# An antibody Fv against a heavy metal-associated domain

Our target is a heavy metal-associated domain protein from Eubacteriales: MKQYNITGMSCAACQARVEKAVSKLPGVSDCSVSLLTNSMGVEGSANSSDIINAVENAGYGASLRGDGQKSKDNTGTFSQSFSEAEEALKDKETPLLKKGL

Our starting binder is this antibody Fv: VH: QVQLQESGPGLVKPSQTLSLTCSFSGFSLTDSKVAVGWIRQPSGKGLEWLAHILYNDDAVYNPSLKSRLTISKDTSKNQVSLKITSVTAADTAVYFCARLATVRLSFDSWGQGTLVTVSS VL: DIQMTQSTSSLSASVGDRVTITCRASQSIGNDLNWYQQKPGKAVKLLIYWASRLQSGVPSRFSGSGSGTDYTLTISSLQQEDFATYFCQQDYTGAWTFGQGTKLEIK

Numbering runs sequentially along each chain, and binder residues are marked VH or VL.

The site centres on a target helix. VH meets C11, A12, A13 and Q15 around its beginning, E19 further along, and C31 in a neighbouring strand. VL faces the positively charged R17, K20 and K24.

All structures and outcomes here are computed rather than measured, with each mutation's effect inferred from a predicted interface. Each variant is made from the best design so far, and its mutations carry forward only if it improves on that design.

## VL CDR3 and VH CDR2

Introducing VL G94D is predicted to raise binding. The glycine has no steady partner, whereas the aspartate forms a salt bridge with target R17. The backbone of VL T93 also gains a hydrogen bond to R17, though VL Y92 loses its packing against target G100. Pairing the arginine with an acid probably explains the gain, and we keep the mutation.

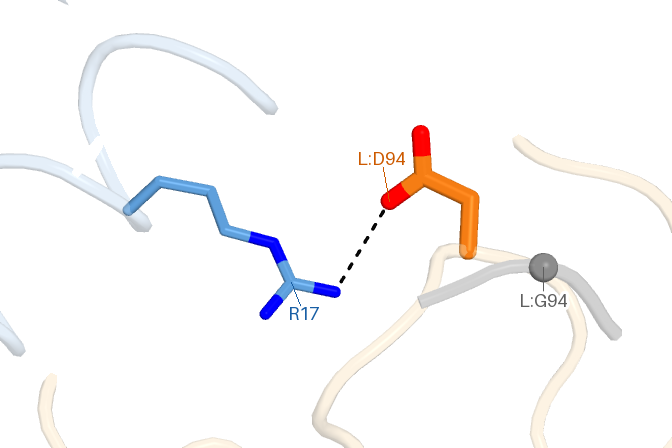
VL G94D is shown beside target R17, with the old side chain gray, the new one orange and target residues blue. Each close-up shows one of several predicted models, with close polar atoms joined by dashes; the text goes by what most predictions agree on, which may be fewer bonds.

Versus the best design so far, VH L54F binds better in the prediction. The leucine rests against target A12, while the phenylalanine covers both A12 and A13. Alanines leave a helix surface fairly flat, which plausibly suits a broad aromatic ring. This mutation stays too.

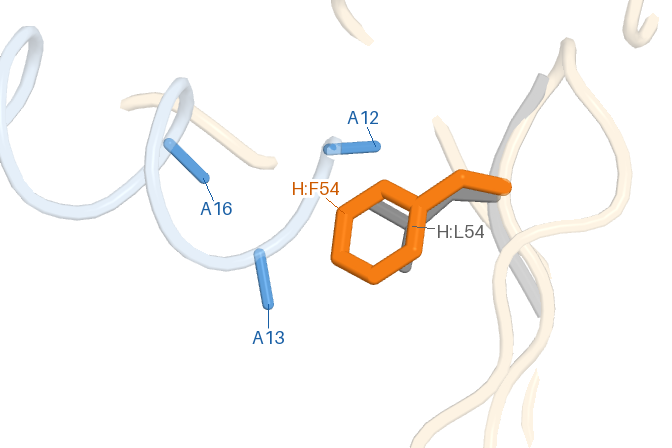
VH L54F is shown with target A12, A13 and A16.

With VH Y55I + VL D94I, predicted binding is greatly diminished. VH 55 loses its hydrogen bond to target Q15, and VL 94 trades its salt bridge with R17 for nonpolar contact with target L101. VH F54 also reaches target A16. The added packing apparently cannot replace the polar interactions, though we cannot divide the blame between the mutations.

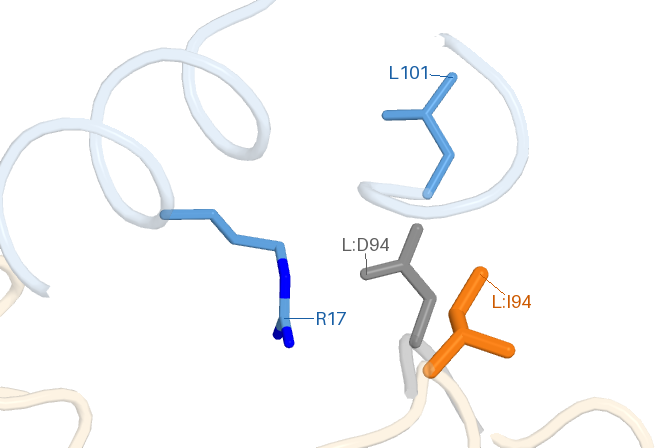
VL D94I is shown with target R17 and L101.

## Around target R17 and K20

Within the binder, the VL D91I change decreases predicted affinity. The backbone hydrogen bond to target R17 survives, but the salt bridge with K20 gives way to simple packing. Isoleucine can lie along a lysine's carbon chain but offers nothing to its charged tip, which is the likely cost.

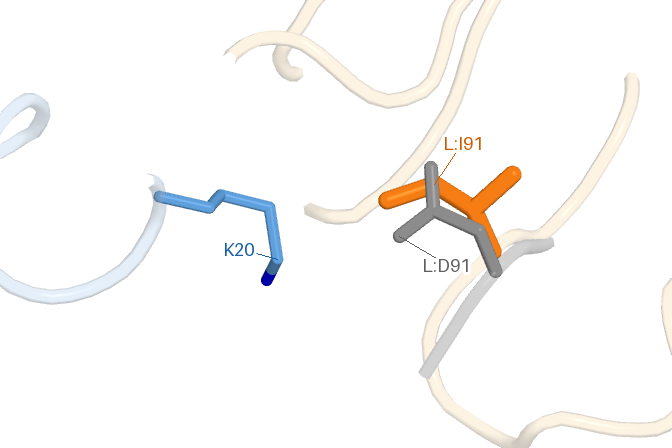
VL D91I is shown with target K20.

Introducing VH L105R is expected to lower binding sharply. The leucine lies against target R17 and K20. Arginine still touches K20 but brings a positive charge close to both, and the backbones of VL D91, Y92 and T93 lose their hydrogen bonds to R17. Repulsion seems to unsettle the neighbouring loop as well.

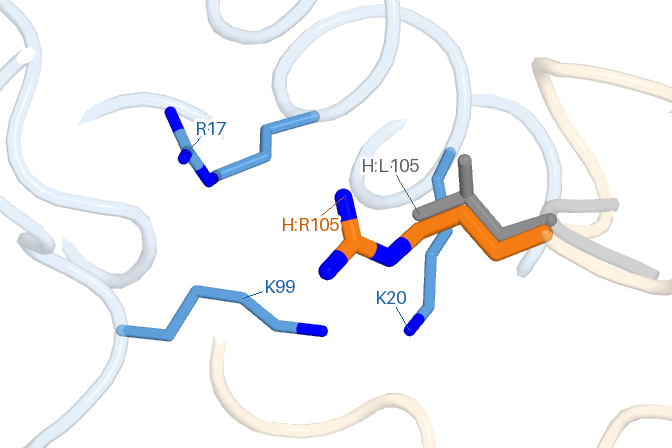
VH L105R is shown with target R17, K20 and K99, the old binder overlaid on the new pose.

Compared with the best design so far, VL D32E is modelled to bind worse. Aspartate forms salt bridges with target K20 and K24. Glutamate keeps these, reaches R17 too and packs against K20, so the contacts do not explain the loss. Perhaps the longer, more flexible side chain fits less comfortably.

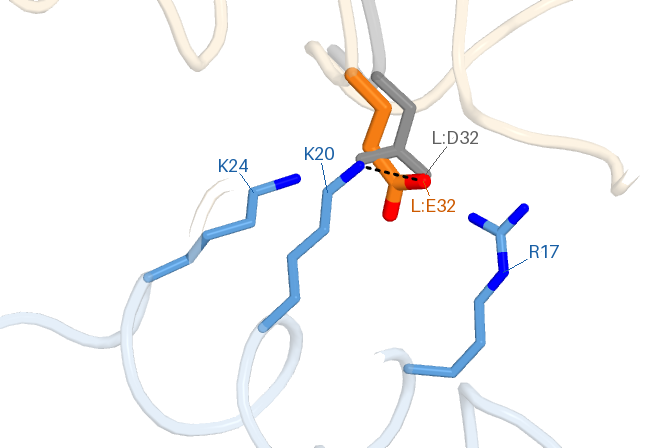
VL D32E is shown with target R17, K20 and K24.

## The ends of the helix and VL CDR3

For VH D58F + VL N31Q, computed binding is much diminished. VH D58 sits against target C11 and A12 and accepts a hydrogen bond from the A12 backbone. Phenylalanine touches C11, A13 and K92 but cannot make that bond. Meanwhile, VL 31 loses its faint contact with target K24. An acid suits the exposed backbone amides at the start of a helix, so its removal is a plausible cause, but neither mutation is tested alone.

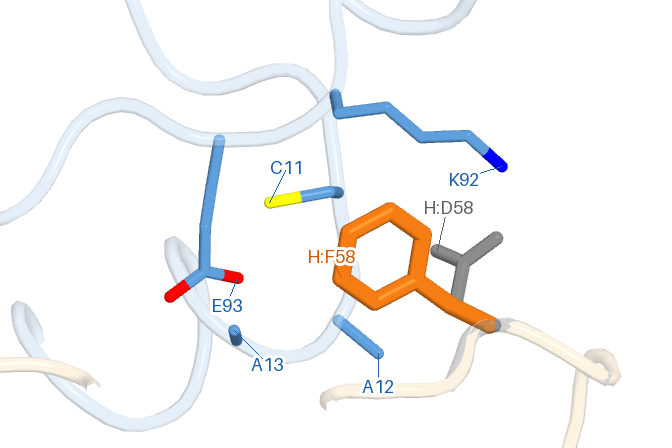
VH D58F is shown with target C11, A12, A13, K92 and E93, the old binder overlaid on the new pose.

The VL N31D + VL D91Q change increases the binder's predicted affinity. VL 31 goes from grazing target K24 to forming a salt bridge with it. VL 91 exchanges its salt bridge with K20 for a hydrogen bond and keeps its backbone bond to R17. Elsewhere, VH K33 loses its salt bridge with target E19. The new charge pair may drive the gain while glutamine keeps K20 satisfied, but the credit belongs to both mutations together, and both carry forward.

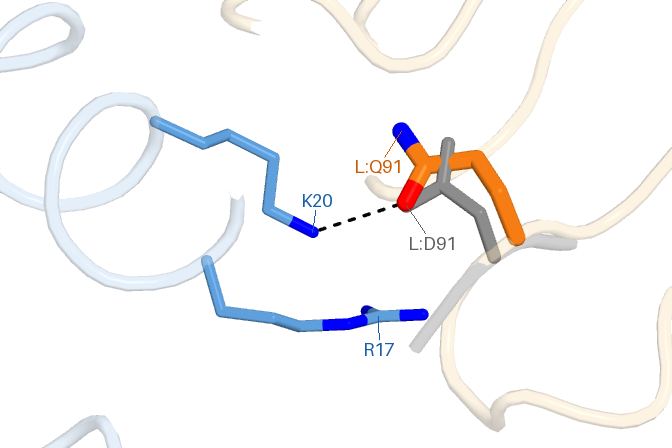
VL D91Q is shown with target R17 and K20.

Introducing VL Q91D + VL T93D is predicted to leave binding about the same. VL 91 regains its salt bridge with target K20, and both positions still bond to R17 through their backbones. Extra negative charge evidently does not guarantee a gain, even beside this basic patch. We stay with VL Q91 and T93.

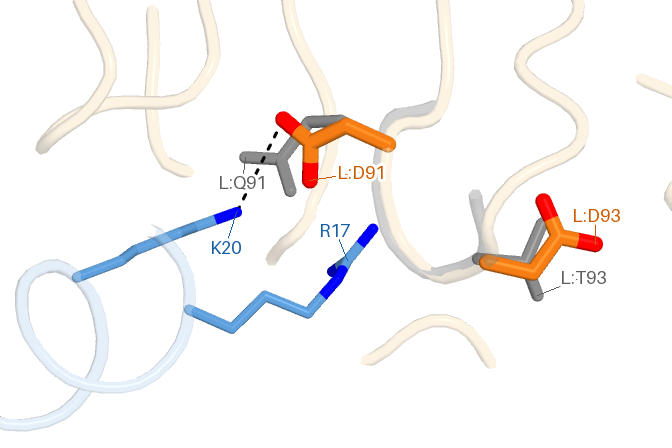
VL Q91D + VL T93D is shown with target R17 and K20.

## The CDR2 loops

Against the best design so far, VH Y55E + VL W50V binds far worse in the prediction. VH 55 loses its hydrogen bond to target Q15. The tryptophan spans target K20, S23 and K24, whereas valine reaches only K24. New hydrogen bonds, from VH S32 to Q15 and from VL R53 to the K24 backbone, apparently fail to make up for the missing aromatic side chains.

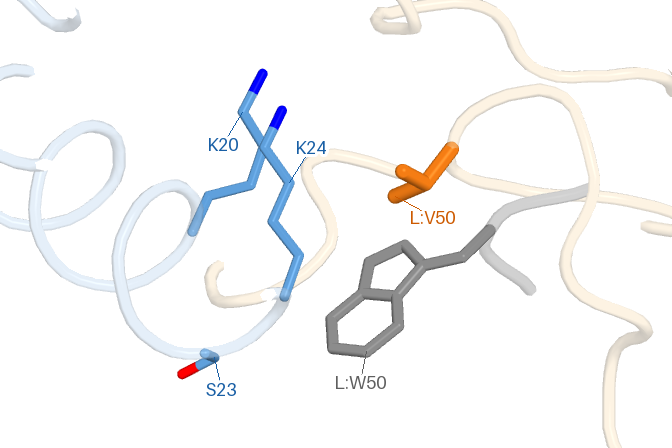
VL W50V is shown with target K20, S23 and K24.

With VL R53G, modelled binding is diminished. The arginine only brushes target K24, and glycine makes no lasting contact, so the contacts explain little. Glycine may loosen the loop that carries VL W50.

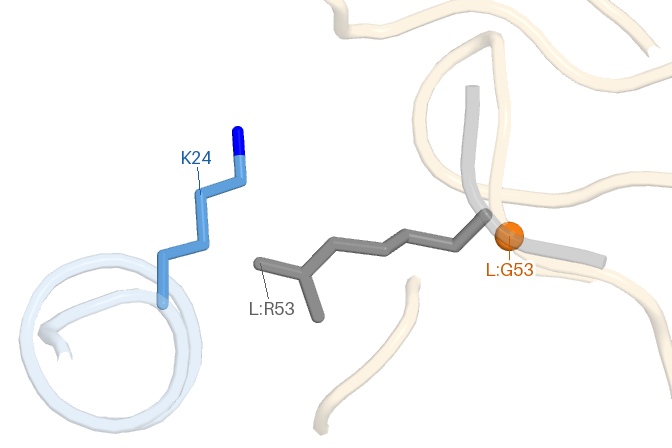
VL R53G is shown with target K24.

Within the binder, VH N56L greatly decreases expected affinity. The asparagine just skims target A12 and L35. Leucine settles against A12, as does VH Y55, and VH D58 gains a hydrogen bond to the A13 backbone. Across the interface, however, VL Y92 loses its backbone bond to R17. One reading is that closer packing here shifts the fit elsewhere.

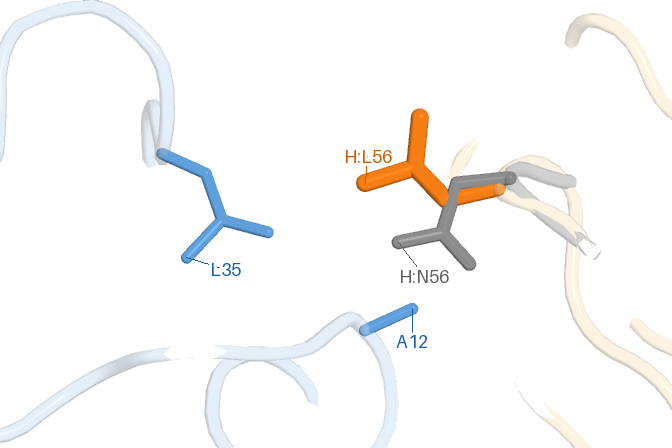
VH N56L is shown with target A12 and L35, the old binder overlaid on the new pose.

## From target C11 to the neighbouring strand

Introducing VH Y55M + VH V103E is predicted to lower binding steeply. Methionine gives up the hydrogen bond to target Q15. At VH 103, valine provides an uncharged surface against target E19. Glutamate keeps that contact and adds a hydrogen bond to S23, but it puts like charges side by side, which probably adds to the cost.

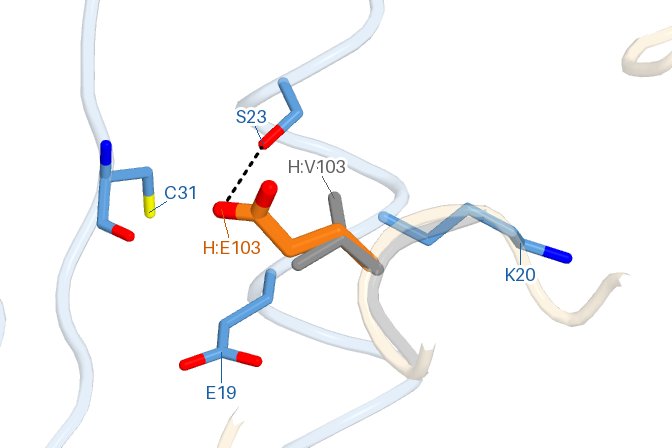
VH V103E is shown with target E19, K20, S23 and C31.

Versus the best design so far, VH D58E + VL T93S is computed to bind far worse. Glutamate still touches target C11 and A12 and bonds to the A12 backbone, while serine keeps its own backbone bond to R17. The contacts leave this large drop unexplained, a reminder that conservative mutations can be costly.

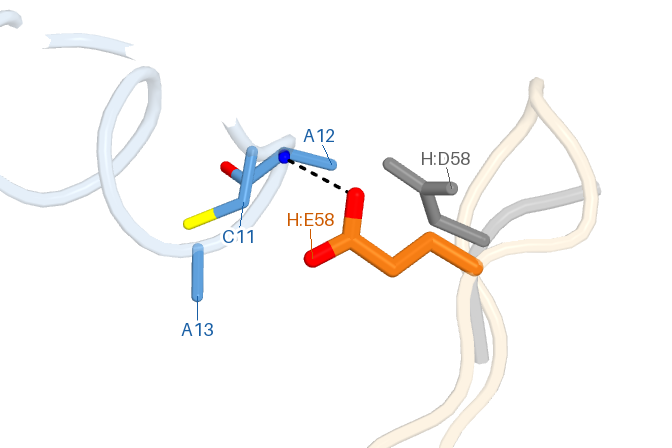
VH D58E is shown with target C11, A12 and A13.

For VH K33V, predicted binding is strongly diminished. The lysine reaches across to hydrogen-bond with the backbone of target C31, which the short, nonpolar valine cannot do. Target Q15 also switches its hydrogen bond from VH Y55 to VH S32. The lysine may therefore help position this whole side of the interface.

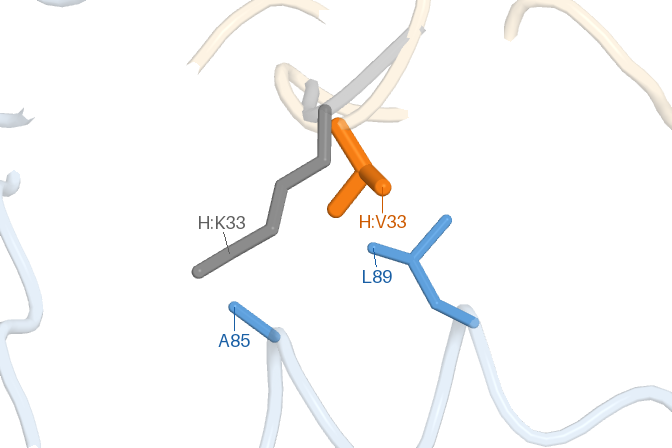
VH K33V is shown with target A85 and L89, the old binder overlaid on the new pose.

The VH T102G + VL Y92R change greatly decreases computed affinity. The threonine lightly touches target A16 and E19, and glycine retains only the glancing contact with A16. VL 92 loses its backbone hydrogen bond to R17. An arginine may be unwelcome near that positive charge, or glycine may make VH CDR3 too flexible; this variant cannot separate the two.

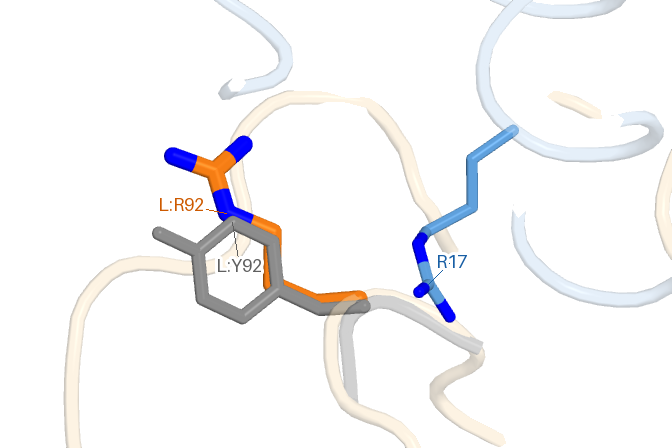
VL Y92R is shown with target R17.

Introducing VH Y55M alone is expected to lower binding. The hydrogen bond to target Q15 disappears, and methionine finds no steady partner, suggesting that the tyrosine's polar contact matters. The loss is smaller than with VH Y55M + VH V103E, which supports a separate penalty for placing an acid beside target E19.

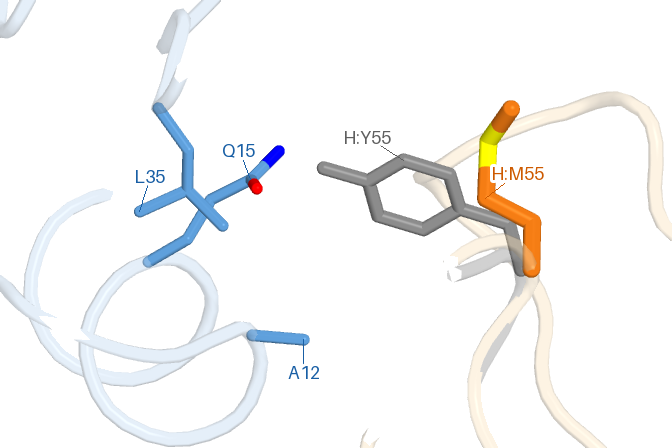
VH Y55M is shown with target A12, Q15 and L35.

## The whole interface

The best design overall carries VH L54F + VL N31D + VL D91Q + VL G94D. It is predicted to bind far better than the start, and its interface is modelled with confidence.

Here is its sequence: VH: QVQLQESGPGLVKPSQTLSLTCSFSGFSLTDSKVAVGWIRQPSGKGLEWLAHIFYNDDAVYNPSLKSRLTISKDTSKNQVSLKITSVTAADTAVYFCARLATVRLSFDSWGQGTLVTVSS VL: DIQMTQSTSSLSASVGDRVTITCRASQSIGDDLNWYQQKPGKAVKLLIYWASRLQSGVPSRFSGSGSGTDYTLTISSLQQEDFATYFCQQQYTDAWTFGQGTKLEIK

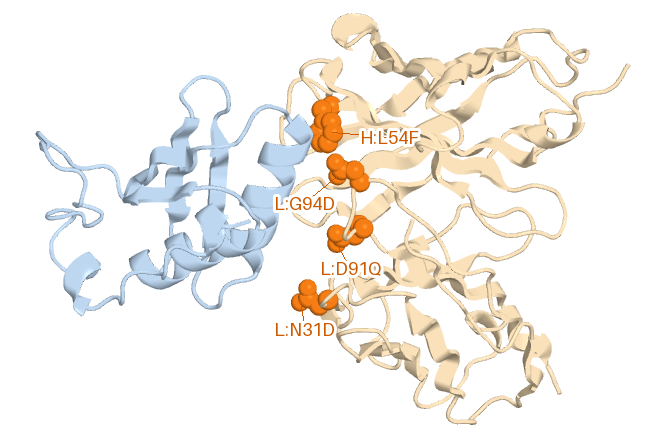
The final complex is shown with the target pale blue, the binder pale orange and side chains that differ from the start as orange spheres.

So what does this target want? Around its R17, K20 and K24, the predictions favor aspartates at VL 94, at VL 32 and probably at VL 31. They also favor a polar partner for K20 at VL 91, either glutamine or aspartate, and a VL CDR3 backbone that hydrogen-bonds to R17. VH L105 and VL W50 supply uncharged packing against the same patch.

Toward the start of the helix, they favor phenylalanine at VH 54 over the target's alanines, tyrosine at VH 55 for Q15, and lysine at VH 33 for the C31 backbone. Aspartate seems preferred at VH 58, though it is only ever changed alongside another position.

The predictions argue against positive charge beside target R17 and K20, negative charge beside E19, and nonpolar replacements for polar partners. They also favor the shorter acid at VL 32, and leaving VH N56 and VL R53 in place, however lightly those two touch the target.